The target is an immunity MXAN-0049 protein domain-containing protein from Flavobacteriales, or possibly a single domain of it. Its binding site spreads across strands and loops, mixing aromatic and aliphatic side chains with charged ones.

Target sequence: MQYYFIKHSINPGDKYVSFEADGNLELALEGKPFRKIFYHGEFETDFISGYYGFSGKAKDFFLSLHIPHLEFVAVTVHHIKWEESMEIYLMKINKEIDAVDYEQSDLFQLSDKHIRGIDKLVFVKDINESVFKLKNLHHSITVSETIKNKITEQGLKGFEFIPVEKYRF

The starting binder, a helical miniprotein of 86 residues: SKFAKFIEILRRTLRDSRLRSQGIRQVVARHIDALQAEFDAGDREGTPEADERMTVRGDRFYDRFMFVLDNMPQFDDPAQAAERLQ

Predicted complex (target, then binder):
Amino acid sequence: MQYYFIKHSINPGDKYVSFEADGNLELALEGKPFRKIFYHGEFETDFISGYYGFSGKAKDFFLSLHIPHLEFVAVTVHHIKWEESMEIYLMKINKEIDAVDYEQSDLFQLSDKHIRGIDKLVFVKDINESVFKLKNLHHSITVSETIKNKITEQGLKGFEFIPVEKYRF
Amino acid sequence: SKFAKFIEILRRTLRDSRLRSQGIRQVVARHIDALQAEFDAGDREGTPEADERMTVRGDRFYDRFMFVLDNMPQFDDPAQAAERLQ
């Protein structure tokens, strides 16, 4: 089965959460006190933060898939210029998959914990998950081709899909 | 050394990134240059303590570097990218 990393794609003028908010978004995910979170832009989009913050439309779509390890935490964010606010929904994935085939992959690691370079990325066979995080690859959310196609069919904006076999850094 | 290879990977990743802003690219490149100078000094020191220090420093830099690349491809605020990379 084909798998894709989802990446945040911001077009000019699209709404996006301020980049200094990353520590506050993590606190919000944990239910802890956090400072006011700001966003920029004016045009609606569905992928709003690189910490996997989504519109209500996208959140409702993901919930409709009935994936039991997938949850959302609502956060109010405030426009940096105007007296406007909106809710965004932080994706919380409670399952990390050890899906990397280290024997067939060509990877670089500074330590034995985290992948810091990819020349060739190969997954193990028989992954039975459709939305998941990879062990040892920070901030990477992976979707199956079926989920990628459904995201596109729903007209959700702000997503870029990178095939796993083409993911290099 | 592995640290020299890490610098090569960072430069390759920046080159092939989706960052549209030349200002942000220049900020990131300058931080990679500074990191390389730190690593060159640590490699000359050649102790296990220097190796550990460079590993921790490189892992920390990598997280901030990837945040910029993943979240700022169309953003044009080099000062904010610089703050994030510190």

The binder's helices 1 and 3 meet the target around F108, L110, R116 and F169, while the end of helix 3 and the following loop reach the target's I10, F19 and Y51. All structures and outcomes here come from computational predictions, with no measured affinities behind them. Each variant is compared with the parent, meaning the best design so far.

## Q to V at position 74

The binder's loop residue Q74 rests against the target's I10 and hydrogen bonds to its backbone. Valine is computed to be neutral, and the parent stays. It keeps the I10 contact without the hydrogen bond, suggesting that the bond contributes little.

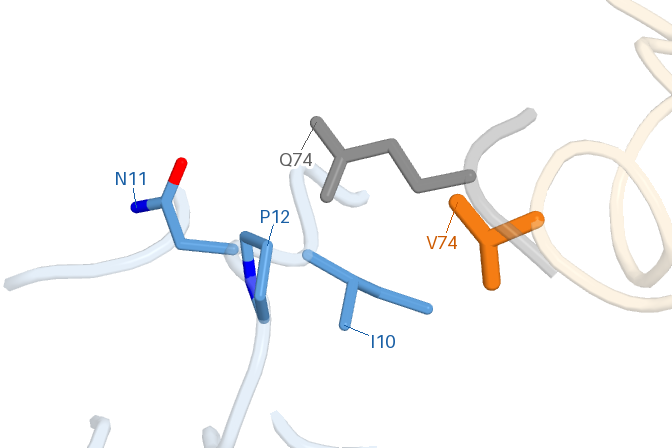
Q to V at position 74, with the old side chain gray, the new one orange, and target residues I10, N11 and P12 blue. Only one of the repeated predictions is pictured each time, with dashes for its possible hydrogen bonds; a bond that most other predictions lack is treated as absent in the text.

## R to W at position 84

On the binder's helix 4, R84 only grazes the target's D22 and Y51. Tryptophan leaves predicted binding about the same and is not kept. Its large ring reaches the target's F19, E20 and D22, so added contact does not automatically bring a benefit.

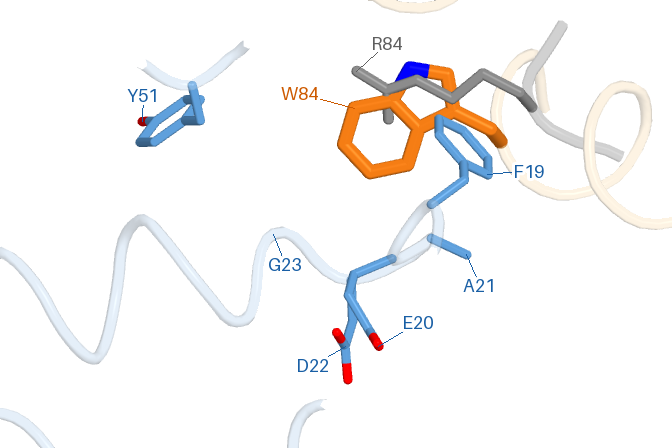
R to W at position 84, with target residues including F19, E20, D22 and Y51.

## D to V at position 59

D59, on the binder's helix 3, forms a salt bridge with the target's R116. This change is computed to be unfavorable. Valine merely brushes the target's L110, D112 and R116. The binder's K2 and F3 also lose contacts with L110, although its N71 gains a hydrogen bond to the backbone of the target's Y51. Losing the charge pair is the likely cost.

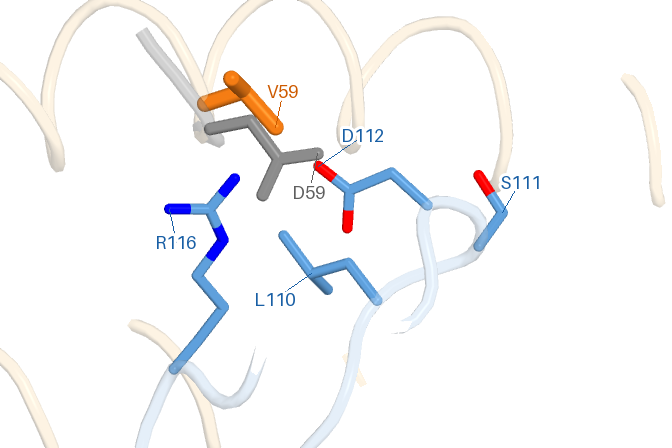
D to V at position 59, near the target's L110, D112 and R116.

## F to M at position 6

From helix 1, the binder's F6 nestles against the target's F108, L110 and R116. Methionine is predicted to diminish binding sharply. The complex cannot be modelled reliably, so the new contacts are unknown, but a flexible chain may be a poor substitute for a flat ring.

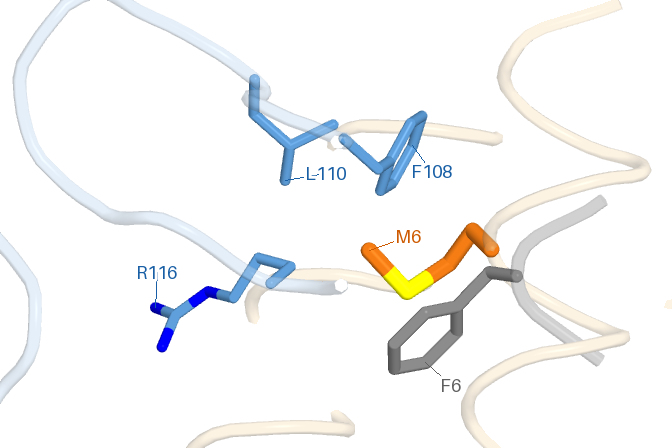
F to M at position 6, among the target's F108, L110 and R116.

## F to V at position 6

Here a small, branched side chain replaces the same ring beside the target's F108, L110 and R116. The computed effect is strongly unfavorable, and no dependable binding arrangement emerges. Valine is probably too short to span the surface that phenylalanine covers.

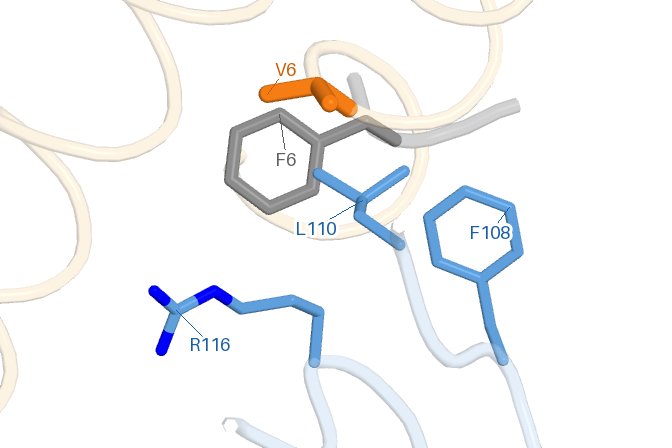
F to V at position 6, with target residues F108, L110 and R116.

## T to L at position 13

Farther along helix 1, the binder's T13 touches the target's F169. Leucine is predicted to diminish binding. The binder's placement becomes uncertain, so it is only a guess that the larger side chain crowds this spot.

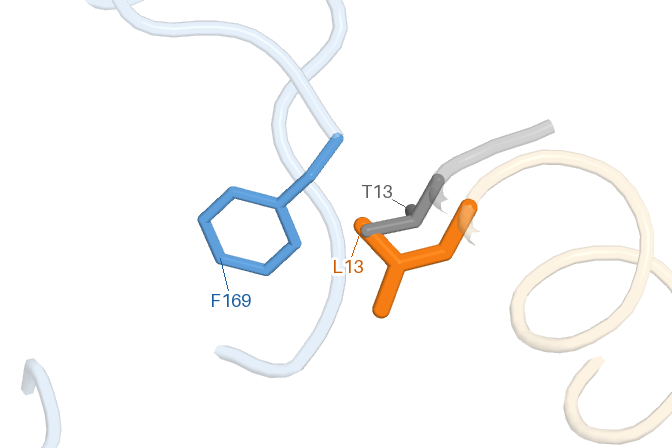
T to L at position 13, beside the target's F169.

## G to L at position 58

G58 on the binder's helix 3 lies just within reach of the target's L110. Adding a leucine side chain is computed to be unfavorable. It does settle against L110, but the binder's K2 loses its hydrogen bond to that residue's backbone, and F3 loses its contact there too. The new bulk seems to displace existing interactions.

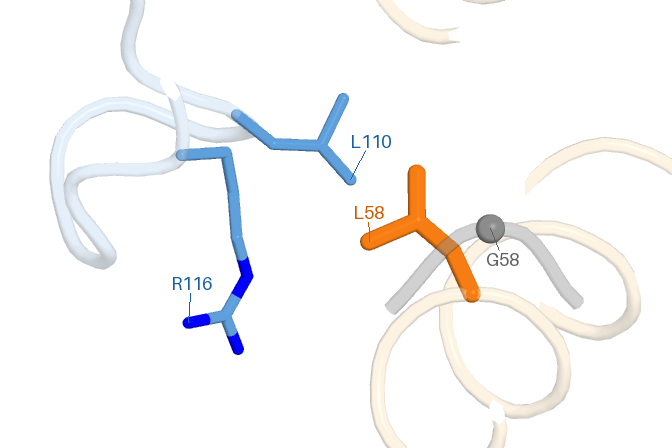
G to L at position 58, near the target's L110 and R116.

## F to L at position 6

This variant puts leucine where the binder's F6 meets the target's F108, L110 and R116. Predicted binding falls steeply, with no trustworthy model of the new contacts. Since methionine, valine and leucine all fare badly, hydrophobicity alone appears insufficient, and the ring's size and shape probably matter.

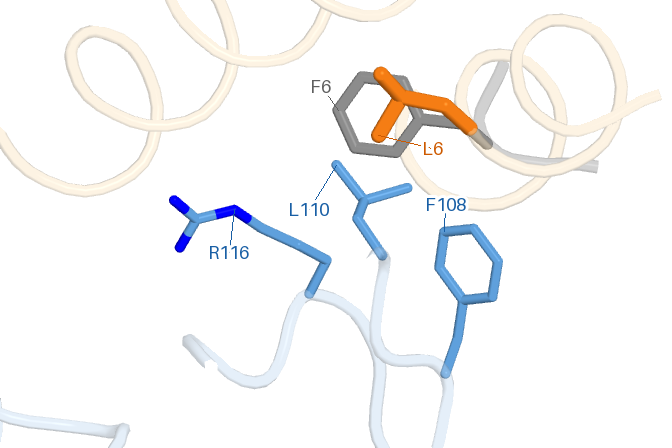
F to L at position 6, alongside the target's F108, L110 and R116.

## Q to F at position 74

An aromatic ring replaces the binder's glutamine that touches and hydrogen bonds to the target's I10. The prediction hardly moves, and the starting design remains the parent. Like valine, phenylalanine keeps the contact and gives up the bond, so this loop position looks tolerant.

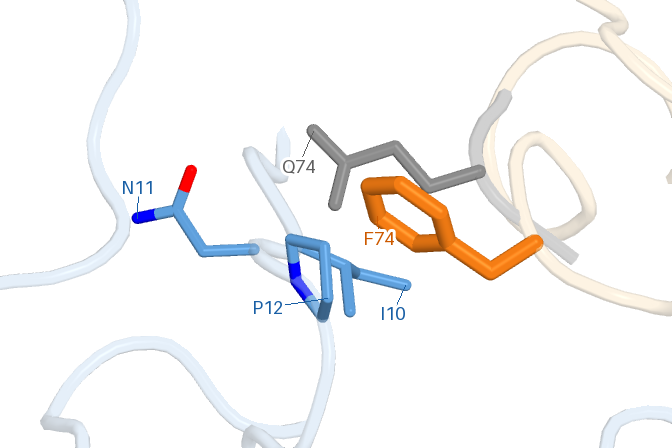
Q to F at position 74, by the target's I10, N11 and P12.

## R to I at position 84

The binder's R84, in faint contact with the target's D22 and Y51, now becomes isoleucine. This is predicted to boost binding, and the variant becomes the parent. I84 only skims the target's F19 and A21, while the binder's D70 gains contact with the target's Y51. Tryptophan also removes the charge, without benefit, so isoleucine's compact shape may be what lets the neighboring interface settle.

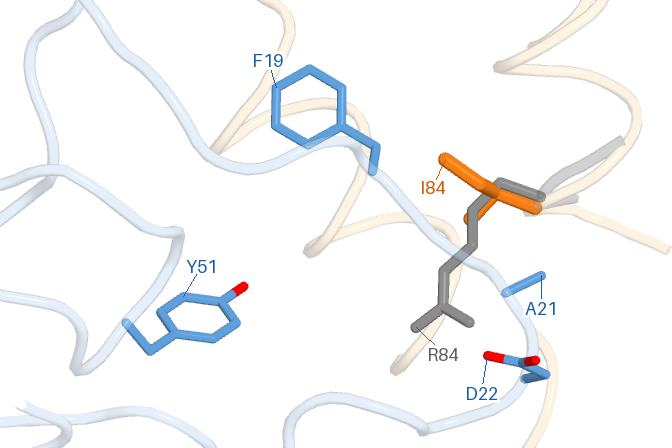
R to I at position 84, with the target's F19, A21, D22 and Y51.

## R to E at position 12

On helix 1, the binder's R12 makes a salt bridge with the target's D119 and a hydrogen bond to the backbone of its F169. Reversing the charge is computed to be highly unfavorable. E12 finds no lasting partner, and the binder's D70 loses its contact with the target's Y51. Glutamate cannot donate that hydrogen bond and is probably repelled by D119.

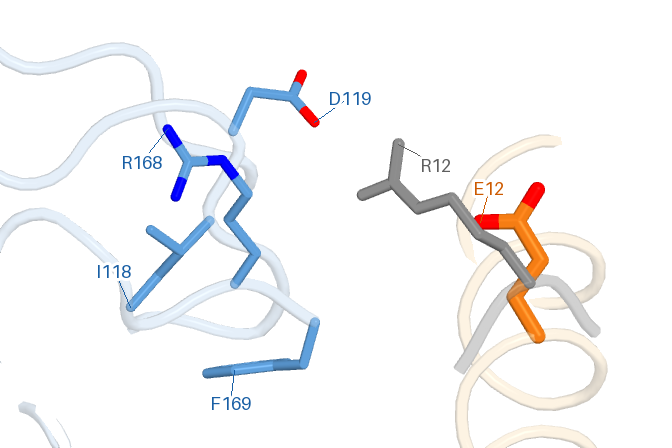
R to E at position 12, near the target's I118, D119, R168 and F169.

## R to D at position 18

The binder's loop residue R18 forms a salt bridge with the target's E160. With aspartate, binding is predicted to diminish. D18 pairs with the target's K7 instead, while the contact between the binder's D70 and the target's Y51 disappears. The replacement bridge apparently does not cover the losses.

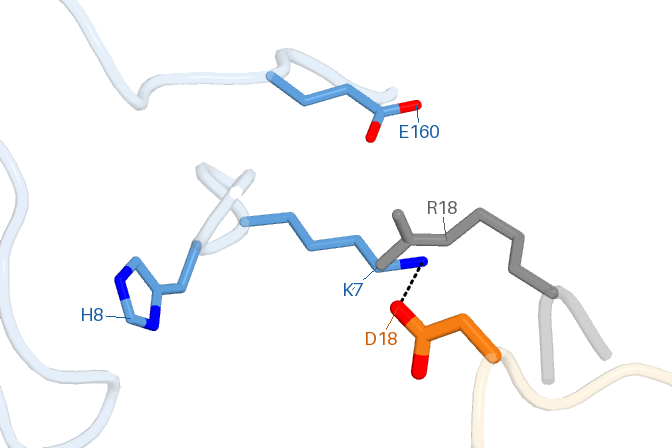
R to D at position 18, with target residues K7, H8 and E160.

## K to R at position 5

K5 on the binder's helix 1 lies along the target's F108. Arginine makes no appreciable computed difference, so lysine stays. R5 retains the contact and adds a salt bridge to the target's D119, perhaps of little value because the binder's R12 already pairs with that charge.

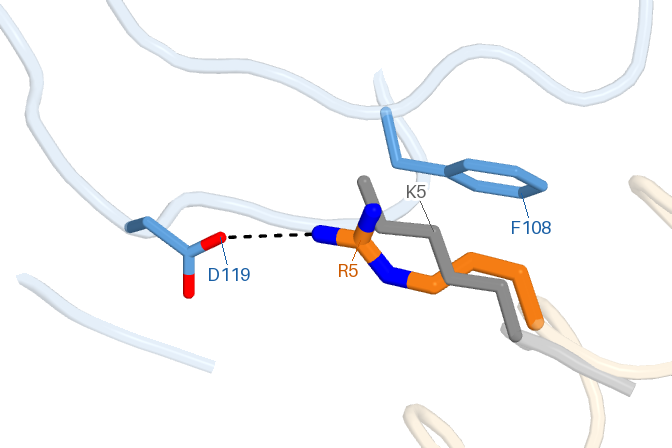
K to R at position 5, beside the target's F108 and D119.

## Q to L at position 80

In the parent, Q80 on helix 4 leans on the target's F19. Leucine is computed to be neutral and is not carried forward. It also touches F19, while the binder's T55 loses contact with the target's L110. Either side chain seems adequate beside this ring.

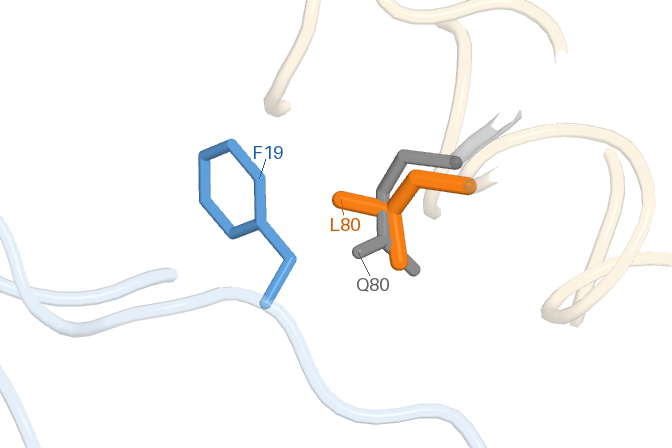
Q to L at position 80, next to the target's F19.

## Y to F at position 62

The binder's Y62, on helix 3, sits against the target's R116 and F169. Removing its hydroxyl is predicted to boost binding greatly, making this variant the new parent. F62 touches the same residues, so the contacts alone do not explain the gain. One possibility is that the hydroxyl is partly buried on binding, giving up water without finding a good partner.

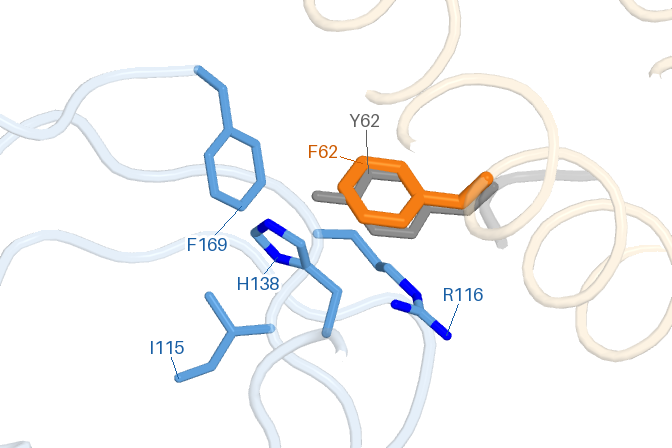
Y to F at position 62, among the target's I115, R116, H138 and F169.

## E to R at position 83

E83 on the binder's helix 4 makes only glancing contact with the target's A21. Predicted binding is essentially unchanged by arginine, and the parent stands. R83 has no persistent target contact, which may explain why either charge is tolerated. Elsewhere, the binder's K2 gains packing against the target's L110, and its M66 loses touch with the target's H138.

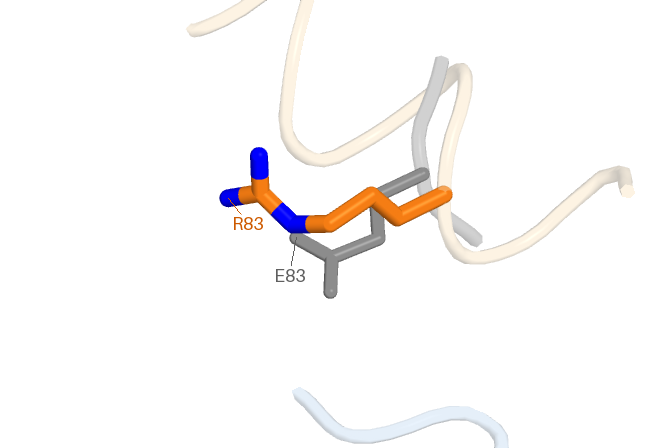
E to R at position 83, with no target residue near enough to be drawn.

## M to I at position 72

In the loop after helix 3, the binder's M72 rests on the target's F19. The change is computed to be unfavorable. I72 scarcely reaches F19, though the binder's K2 gains packing against the target's L110. The shorter, branched isoleucine probably lacks the reach this position needs.

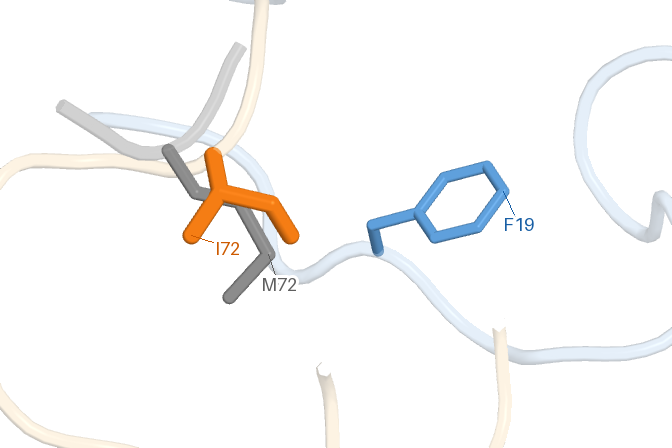
M to I at position 72 near the target's F19, with the old binder overlaid on the new pose.

## The resulting design

The best design carries R to I at position 84 and Y to F at position 62. It is computed to be far more favorable than the start, and its interface is modelled with confidence.

Final sequence: SKFAKFIEILRRTLRDSRLRSQGIRQVVARHIDALQAEFDAGDREGTPEADERMTVRGDRFFDRFMFVLDNMPQFDDPAQAAEILQ

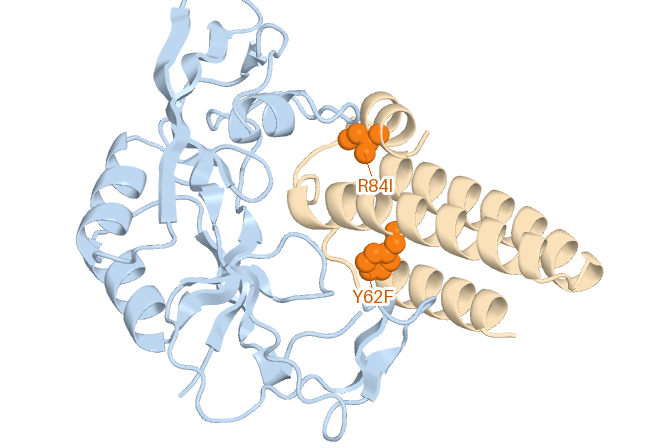
The whole final complex, with the target pale blue, the binder pale orange, and side chains that differ from the start as orange spheres.

## What this target wants

The predictions favor phenylalanine at binder positions 6 and 62, against the surface formed by the target's F108, L110, R116 and F169. Methionine, valine and leucine are poor substitutes at 6, as is tyrosine at 62. Around these rings, the models prefer matched charges: the binder's R12, R18 and D59 opposite the target's D119, E160 and R116, respectively. Of the changes tried at these three, reversing position 12 costs most.

Near the target's F19, the predictions favor a long, flexible methionine at binder position 72 and a compact isoleucine at 84. Binder positions 5, 74, 80 and 83 tolerate the changes tried, whereas leucine's added bulk is best avoided at 13 and 58, where the smaller threonine and glycine are computed to serve better.